The target is a pentapeptide repeat-containing protein from a Flavobacteriales bacterium, possibly a single domain of it.

Target sequence: MIRTYHEDRTFNAGELRPEAFAGAEFERCAFRNGAWMEADLSKARFTDCTFEQCDLSNAVIDGTGYRTVRFAGCKLLGNRFDRCNPFLLRLSFEQCRLDFASFSTLMLKNTRFTGCSLVEVDFAGAGLSNAQFNDCDLSGALFDGTDLTNADLRTAHGFIIDPGTSRIKGAHFALHGLPGLLMQHGIHVEG

Starting binder sequence: MSEEEKRDAEALARAIENFVKWLLKRGHHYSDEHIEEIMERFKSEKSPDVYAEVLSRLNRLIR

Structure prediction before any mutation:
């Protein structure tokens, strides 16, 4: 099957129909201000691409390849990254709303989240060693069997992480975040 | 409610419904307190109509 291929393109709002994603290949492309809610990105492949100020909420990303992709200022509500193609997976997120997304079981070593809303995100079983959560809201995020070895959570807030089920060796926390490591034990924190 | 605000609310409601269905299939239990936290987020972001719709969807999924 011949895949549609784009290289070195910038697609501004209205320049790419949502139907153009599925199965297509994009290399060194930029996508800006796209309104692609519920778009079918299944089996698309993105290599060295950027999404800026796009709405990809509830996009279908089954089998989608993310081979070095940066999302900046994007809405990614409900994106099931756990269903993407994990081959050469490399992602970064800046100023994104990822509420209710899933990264369950993905290998996300060194992944950077900056200024993101990660409310109710599923990180169960994810490999997040050396990941950074800079200025992120992790309220309700699920950490269960999650590898956070050496992860940086100093500026993150709202998280509850059970050290008995997730690896936190070498992870960085601010003092105000430490109660989030113990709340599942029913303690009361004063002060 | 603007057409954009309505689209945003529907997208969030769909994201919540799909996510909750997935977690319930994995045996995840939503406490009343957890449900309230989710609903408070919607209350601060959206109109009463959106709040009522989200609450209805969550109650059907959890019940």
């Amino acid at each position: 099957m011949i895949r549609t291929y784009h290289e070195d393109r910038t697609f501004n709002a209205g320049e790419l129909r949502p139907e153009a994603f599925a199965g297509a290949e994009f290399e060194r492309c930029a996508f800006r201000n796209g309104a692609w809610m519920e778009a079918d990105l299944s089996k698309a492949r993105f290599t060295d691409c950027t999404f800026e100020q796009c709405d990809l909420s509830n996009a279908v990303i089954d089998g989608t390849g993310y081979r070095t992709v940066r999302f900046a200022g994007c809405k990614l509500l409900g994106n099931r990254f756990d269903r993407c193609n994990p081959f050469l997976l490399r992602l970064s997120f800046e100023q994104c709303r990822l509420d209710f997304a899933s990264f369950s079981t993905l290998m996300l070593k060194n992944t950077r989240f900056t200024g993101c809303s990660l409310v109710e995100v599923d990180f169960a079983g994810a490999g997040l060693s050396n990941a950074q959560f800079n200025d992120c809201d992790l309220s309700g995020a699920l950490f269960d069997g999650t590898d956070l070895t050496n992860a940086d959570l100093r500026t993150a807030h709202g998280f509850i992480i059970d050290p008995g089920t997730s690896r936190i060796k070498g992870a960085h926390f601010a003092l105000h975040g430490l109660p989030g490591l113990l709340m599942q034990h029913g303690i009361h924190v004063e002060g | 409610m603007s057409e954009e605000e309505k689209r945003d609310a529907e997208a969030l409601a769909r994201a919540i419904e799909n996510f909750v269905k997935w977690l319930l299939k994995r045996g995840h239990h939503y406490s009343d307190e957890h449900i309230e936290e989710i609903m408070e987020r919607f209350k601060s972001e959206k109109s009463p109509d959106v709040y009522a719709e989200v609450l209805s969807r969550l109650n059907r999924l959890i019940r």

Every structure and binding outcome here is a computed prediction, and nothing has been measured.

## Candidate 1: L12Y and R26M

Both mutations lie in the binder's first helix. Leu12 packs against the target's Leu77 and Phe100, and Arg26 forms a salt bridge with the target's Asp122.

Predicted affinity goes down, so the starting design remains the parent sequence. The model cannot place this candidate reliably. Methionine has no charge to offer Asp122, and tyrosine may crowd the leucine's site, but either could be responsible.

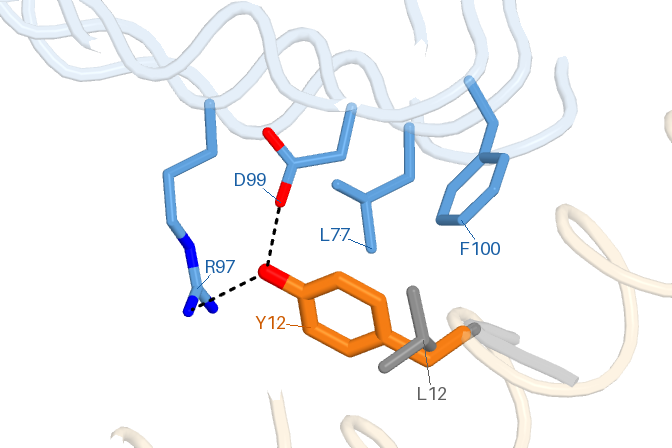
L12Y beside the target's Leu77, Arg97, Asp99 and Phe100, with the old side chain gray, the new one orange and target residues blue. These views use one predicted model apiece and draw its polar contacts as dashes; the text goes by what most predictions agree on, which may be fewer bonds.

## Candidate 2: A11I

The binder's Ala11, in the first helix, makes a backbone hydrogen bond to the target's Asn58.

The A11I variant's predicted grip is tighter than before, and it becomes the parent sequence. Ile11 keeps the hydrogen bond and packs against the target's Met37, which alanine seems too short to reach. This hydrophobic contact apparently outweighs the loss of the binder's Asp8 salt bridge to Lys75 and its Arg14 packing on Asn58.

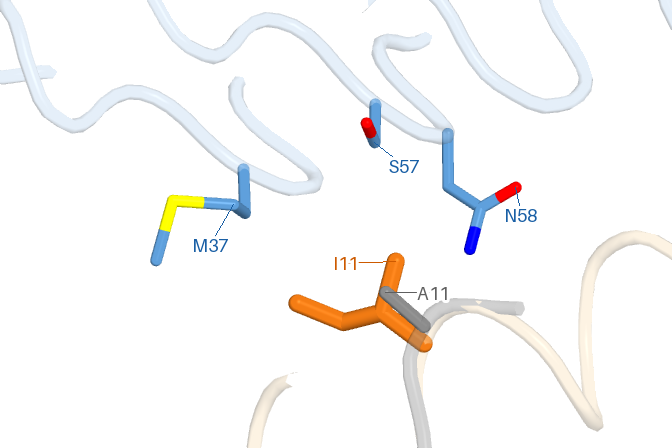
A11I with the target's Met37, Ser57 and Asn58.

## Candidate 3: R14P and I38Y

The binder's Arg14 lies against the target's Glu38 and forms a salt bridge with it. The binder's Ile38, in the second helix, rests on the target's Phe100 and Glu120.

Against the parent sequence, this pair likely loses on predicted binding, by a wide margin. No dependable pose emerges. Proline removes the charge and tends to break helices, while tyrosine may not fit where isoleucine does.

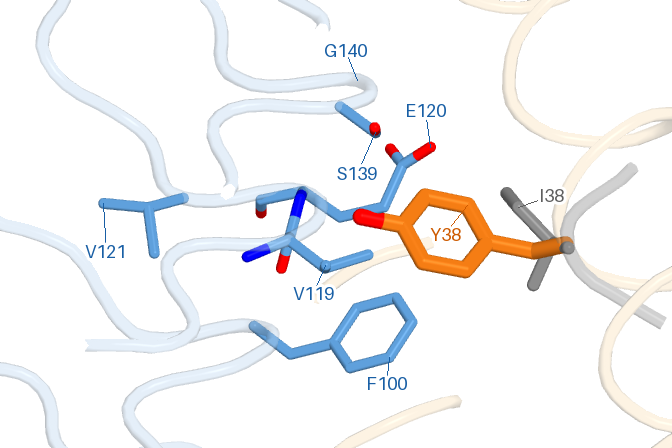
I38Y, overlaid on the parent's pose, near the target's Phe100, Val119 and Glu120.

## Candidate 4: F19Y and H28L

The binder's Phe19, in the first helix, packs against the target's Phe100, Glu120 and Asp122. His28, in the binder's loop between helices, grazes the target's Leu142.

For this binder, the pair is predicted to hinder binding severely. Tyr19 hydrogen-bonds to Glu120 and retains Phe100 but loses Asp122. Leu28 finds no consistent partner, and the binder's Ala15 leaves the target's Leu77. Accommodating the hydroxyl may shift the helix, although H28L could share the blame. An added hydrogen bond does not guarantee a gain.

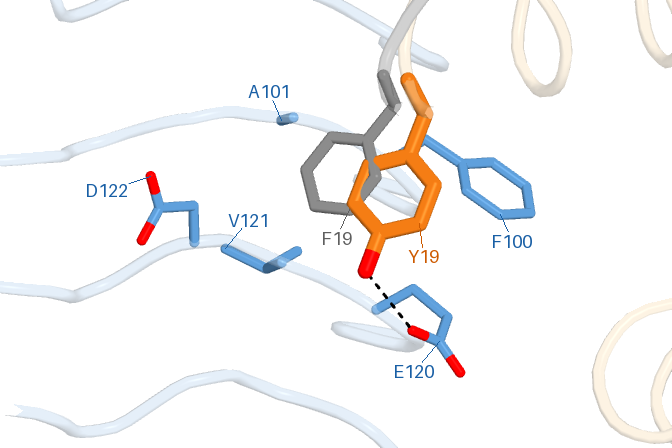
F19Y with the target's Phe100, Glu120 and Asp122.

## Candidate 5: I11K and L12F

The binder's Ile11 touches the target's Met37 and makes the backbone hydrogen bond to Asn58. Its neighbor Leu12 rests on the target's Phe100.

With these mutations, the binder is expected to grip much worse. Its position on the target becomes uncertain. Lysine puts a charge where hydrophobic packing seems useful, and phenylalanine may be too bulky at position 12.

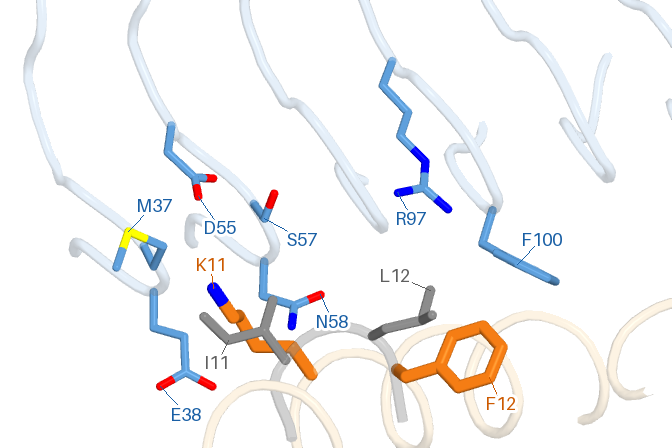
I11K and L12F, overlaid on the parent's pose, near the target's Met37, Asn58 and Phe100.

## Candidate 6: D8R and A15G

In the binder's first helix, Asp8 sits near the target's like-charged Asp55, and Ala15 packs against the target's Leu77.

Carrying both mutations, the binder is predicted to attach far less firmly, and no convincing complex forms. Arginine might relieve the repulsion from Asp55, but the target's positive Lys75 is also close. Glycine removes the methyl group that meets Leu77 and generally weakens a helix.

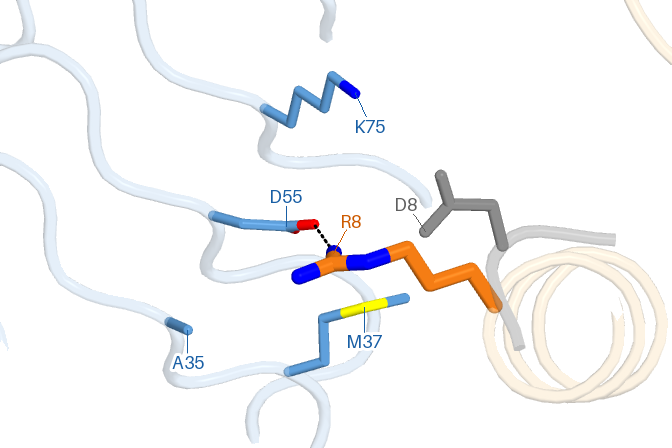
D8R with the target's Met37, Asp55 and Lys75.

## Candidate 7: F19P and H34F

The binder's Phe19 lies across the target's Phe100, Glu120 and Asp122. The binder's His34, in the second helix, touches and hydrogen-bonds to that same Glu120.

Predicted affinity falls sharply, and the pose cannot be trusted. Proline probably disrupts the helix while removing a broad aromatic contact, and a phenylalanine side chain cannot replace histidine's hydrogen bond.

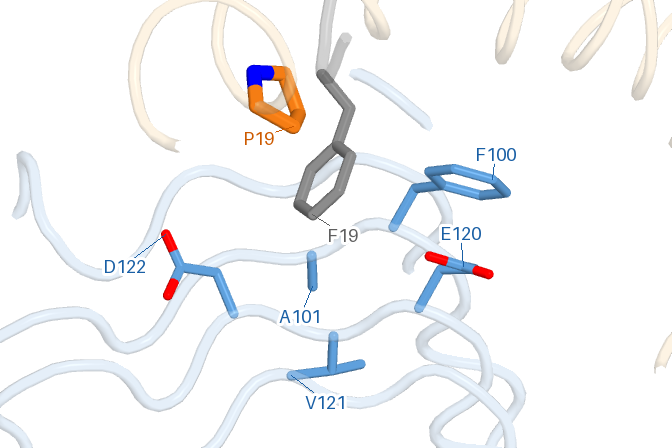
F19P with the target's Phe100, Glu120 and Asp122.

## Candidate 8: I11K and R26S

The binder's Ile11 contacts the target's Met37 and Asn58. In this parent, Arg26 hydrogen-bonds to the target's Ser104 as well as pairing with Asp122.

This variant's modelled grip is far looser than before, with no settled binding position. Serine is too short and lacks the charge to replace arginine. Lys11 has now appeared in two large losses, which makes it suspect, though each included another mutation.

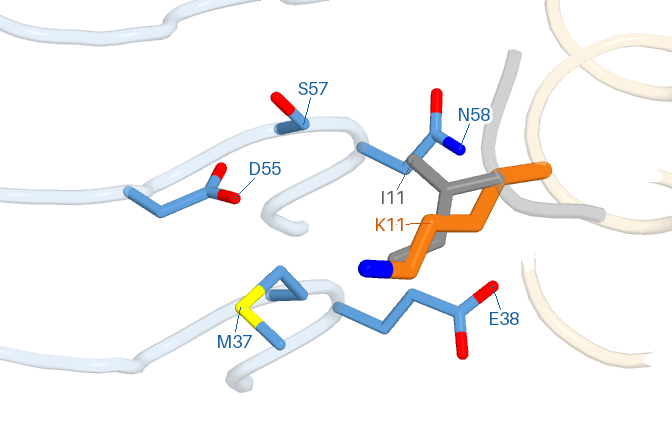
I11K, overlaid on the parent's pose, near the target's Met37, Glu38 and Asn58.

## Candidate 9: R26Y and H34K

The binder's Arg26 engages the target's Ser104 and Asp122, while its His34 packs and hydrogen-bonds at the target's Glu120.

Against the parent sequence, this pair likely loses heavily on predicted binding. The model finds no reliable placement. Tyrosine, like methionine and serine, gives up the positive charge facing Asp122. Lysine could in principle pair with Glu120, but may lack the fit of the histidine ring.

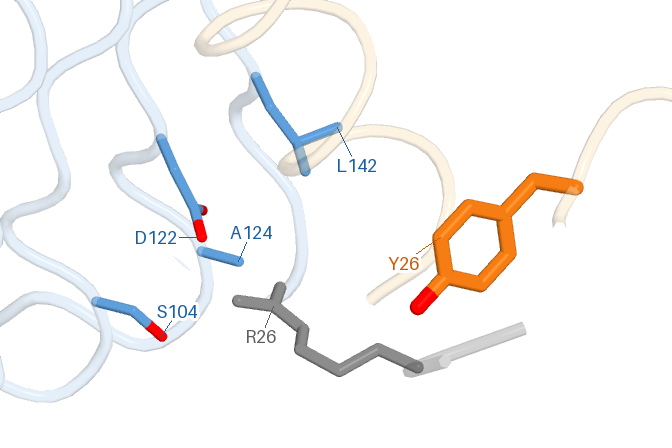
R26Y, overlaid on the parent's pose, near the target's Ser104, Asp122 and Leu142.

## Candidate 10: R7I and E45M

The binder's Arg7, early in the first helix, only brushes the target's Met37. Glu45, in the binder's loop after the second helix, forms a salt bridge with the target's Arg97.

For this binder, the pair is expected to hinder binding. Ile7 still only brushes Met37, and Met45 makes no lasting contact. The binder's Asp8 regains Lys75, while its Phe19 loses Glu120. The missing salt bridge to Arg97 is the likeliest cost.

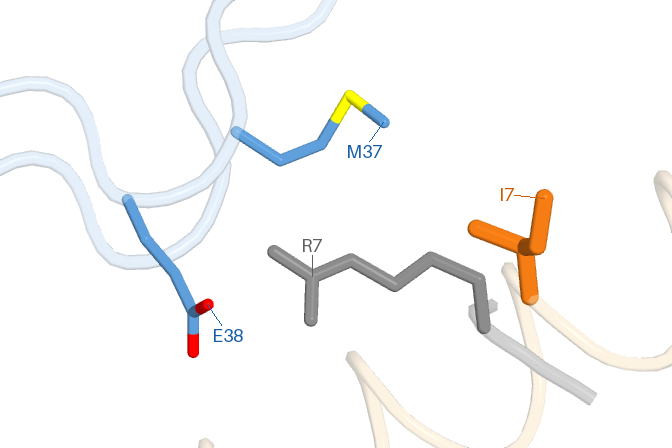
R7I with the target's Met37 and Glu38.

## Candidate 11: W22Y and H28F

The binder's Trp22, in the first helix, rests against the target's Arg80, and its His28 lightly touches the target's Leu142.

With these mutations, the binder is predicted to grip better, and both enter the parent sequence. Tyr22 keeps Arg80 and now packs against and hydrogen-bonds to the target's Ser102 and Asp122. Phe28 remains a glancing contact with Leu142. A smaller ring tipped with a hydroxyl seems to suit this polar patch, so W22Y is the more plausible contributor, though it is not tested alone.

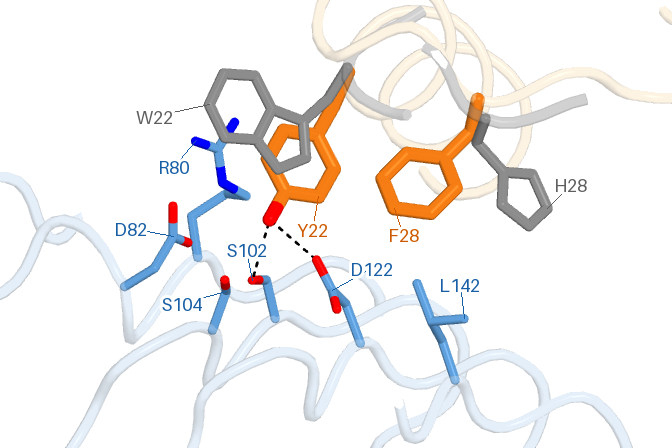
W22Y and H28F with the target's Arg80, Ser102, Asp122 and Leu142.

## Candidate 12: D8L and A15E

The binder's Asp8 is still close to the target's acidic Asp55, and its Ala15 still sits on Leu77.

Carrying this pair, the binder is expected to attach much less firmly, and its pose is unresolved. Leucine removes the like-charge pairing, but glutamate pushes a larger, charged group against a hydrophobic residue. Together with candidate 6, this suggests that position 15 suits alanine, although position 8 changes in both.

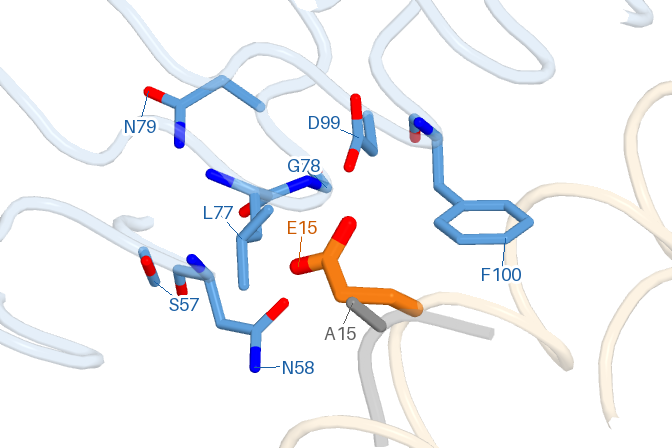
A15E, overlaid on the parent's pose, near the target's Leu77, Gly78 and Phe100.

## Candidate 13: R7I and F42Y

In this parent, the binder's Arg7 packs against the target's Met37. Its Phe42, in the second helix, has no regular partner on the target.

Predicted affinity goes up, and both mutations are carried forward. Tyr42 hydrogen-bonds to the target's Asp99 and packs against Phe100, while Ile7 only skims Met37. The binder's Arg41 loses a salt bridge to the target's Asp137. The new hydroxyl probably anchors a previously idle ring, though the effect of R7I is not separated.

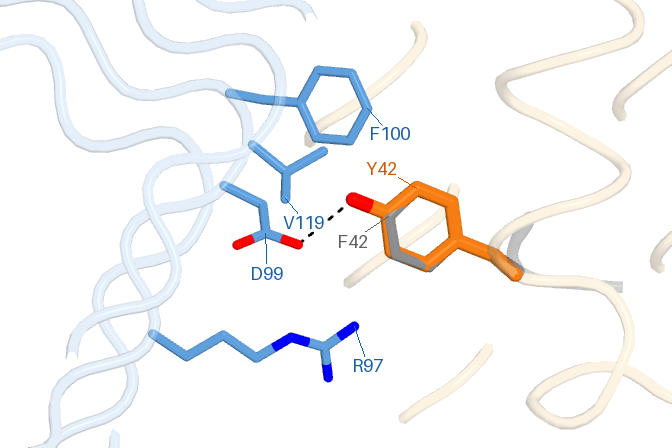
F42Y with the target's Arg97, Asp99 and Phe100.

## Candidate 14: E10R

The binder's Glu10, in the first helix, makes no sustained contact with the target.

The E10R variant's predicted grip is looser than before. Arg10 also stays clear of the target. Elsewhere, the binder's Arg14 gains packing on the target's Glu38 and its Arg41 regains Asp137, while its Ile38 loses Phe100. These contacts do not clearly explain the result. The charge reversal may act indirectly, through the binder's own helix.

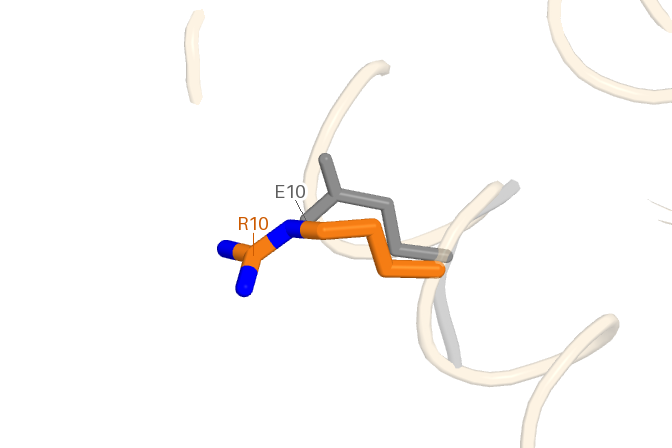
E10R, with no target residue near enough to be drawn.

## Candidate 15: R26K and R63K

The binder's Arg26 forms its salt bridge with the target's Asp122. Arg63, at the binder's C-terminus, has no stable contact with the target.

Against the parent sequence, this pair likely ties on predicted binding, and the parent is retained. Lys26 preserves the salt bridge and hydrogen-bonds to the target's Ser104, while Lys63 remains unengaged. Given the losses accompanying methionine, serine and tyrosine, positive charge seems to be what position 26 needs.

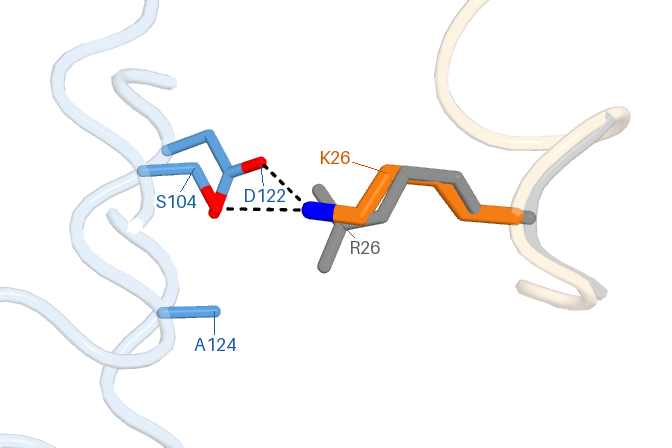
R26K with the target's Ser104, Asp122 and Ala124.

## Candidate 16: E3P and E10R

The binder's Glu3 and Glu10 both lie in the first helix, and neither holds a contact with the target.

For this binder, the pair is predicted to hinder binding, so neither mutation is kept. Both new residues stay off the target. The binder's Ile7 gains the target's Leu77 as Leu12 loses it, and its Asp8 moves away from Asp55. E10R alone gives a similar outcome, so it may account for the loss.

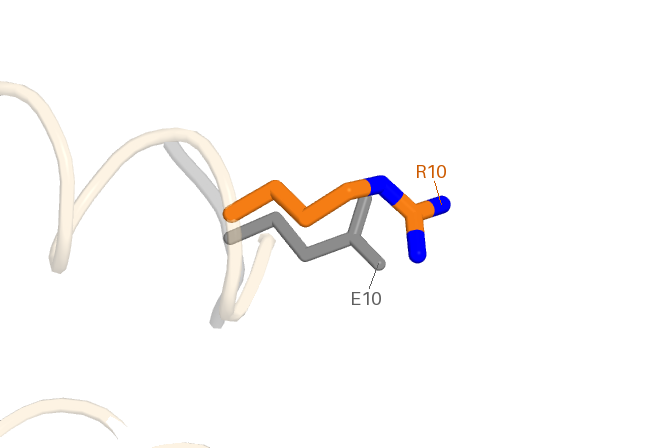
E10R, again with no target residue within drawing range.

## What the predictions favor

The best design is candidate 13, which carries R7I, A11I, W22Y, H28F and F42Y. It has a confidently modelled interface and is predicted to bind far better than the starting design.

Final binder sequence: MSEEEKIDAEILARAIENFVKYLLKRGFHYSDEHIEEIMERYKSEKSPDVYAEVLSRLNRLIR

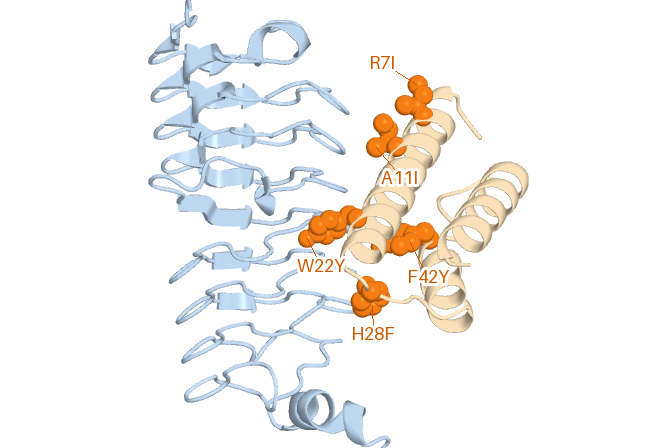
The whole final complex, with the target pale blue, the binder pale orange and side chains that differ from the start as orange spheres.

The predictions favor hydrophobic packing along the binder's first helix: Ile11 on the target's Met37, Leu12 and the small Ala15 on Leu77, and Ile16 and Phe19 on Phe100. From the second helix, Ile38 and Tyr42 also meet Phe100. Tyrosine is favored at binder positions 22 and 42, where it can both pack and hydrogen-bond, reaching the target's Ser102 and Asp122 from the former and Asp99 from the latter.

Around this core, the models favor complementary polar partners: the binder's Arg14 for the target's Glu38, arginine or lysine at 26 for Asp122, His34 for Glu120, and Glu45 for Arg97.

Most of the evidence on what to avoid comes from paired mutations and is therefore tentative. It argues against proline within the contacting helix, charge at binder positions 11 or 15, aromatic rings at 12 or 38, tyrosine at 19, and neutral residues at 26 or 45. Arginine at position 10 lowers predicted binding on its own, even without touching the target.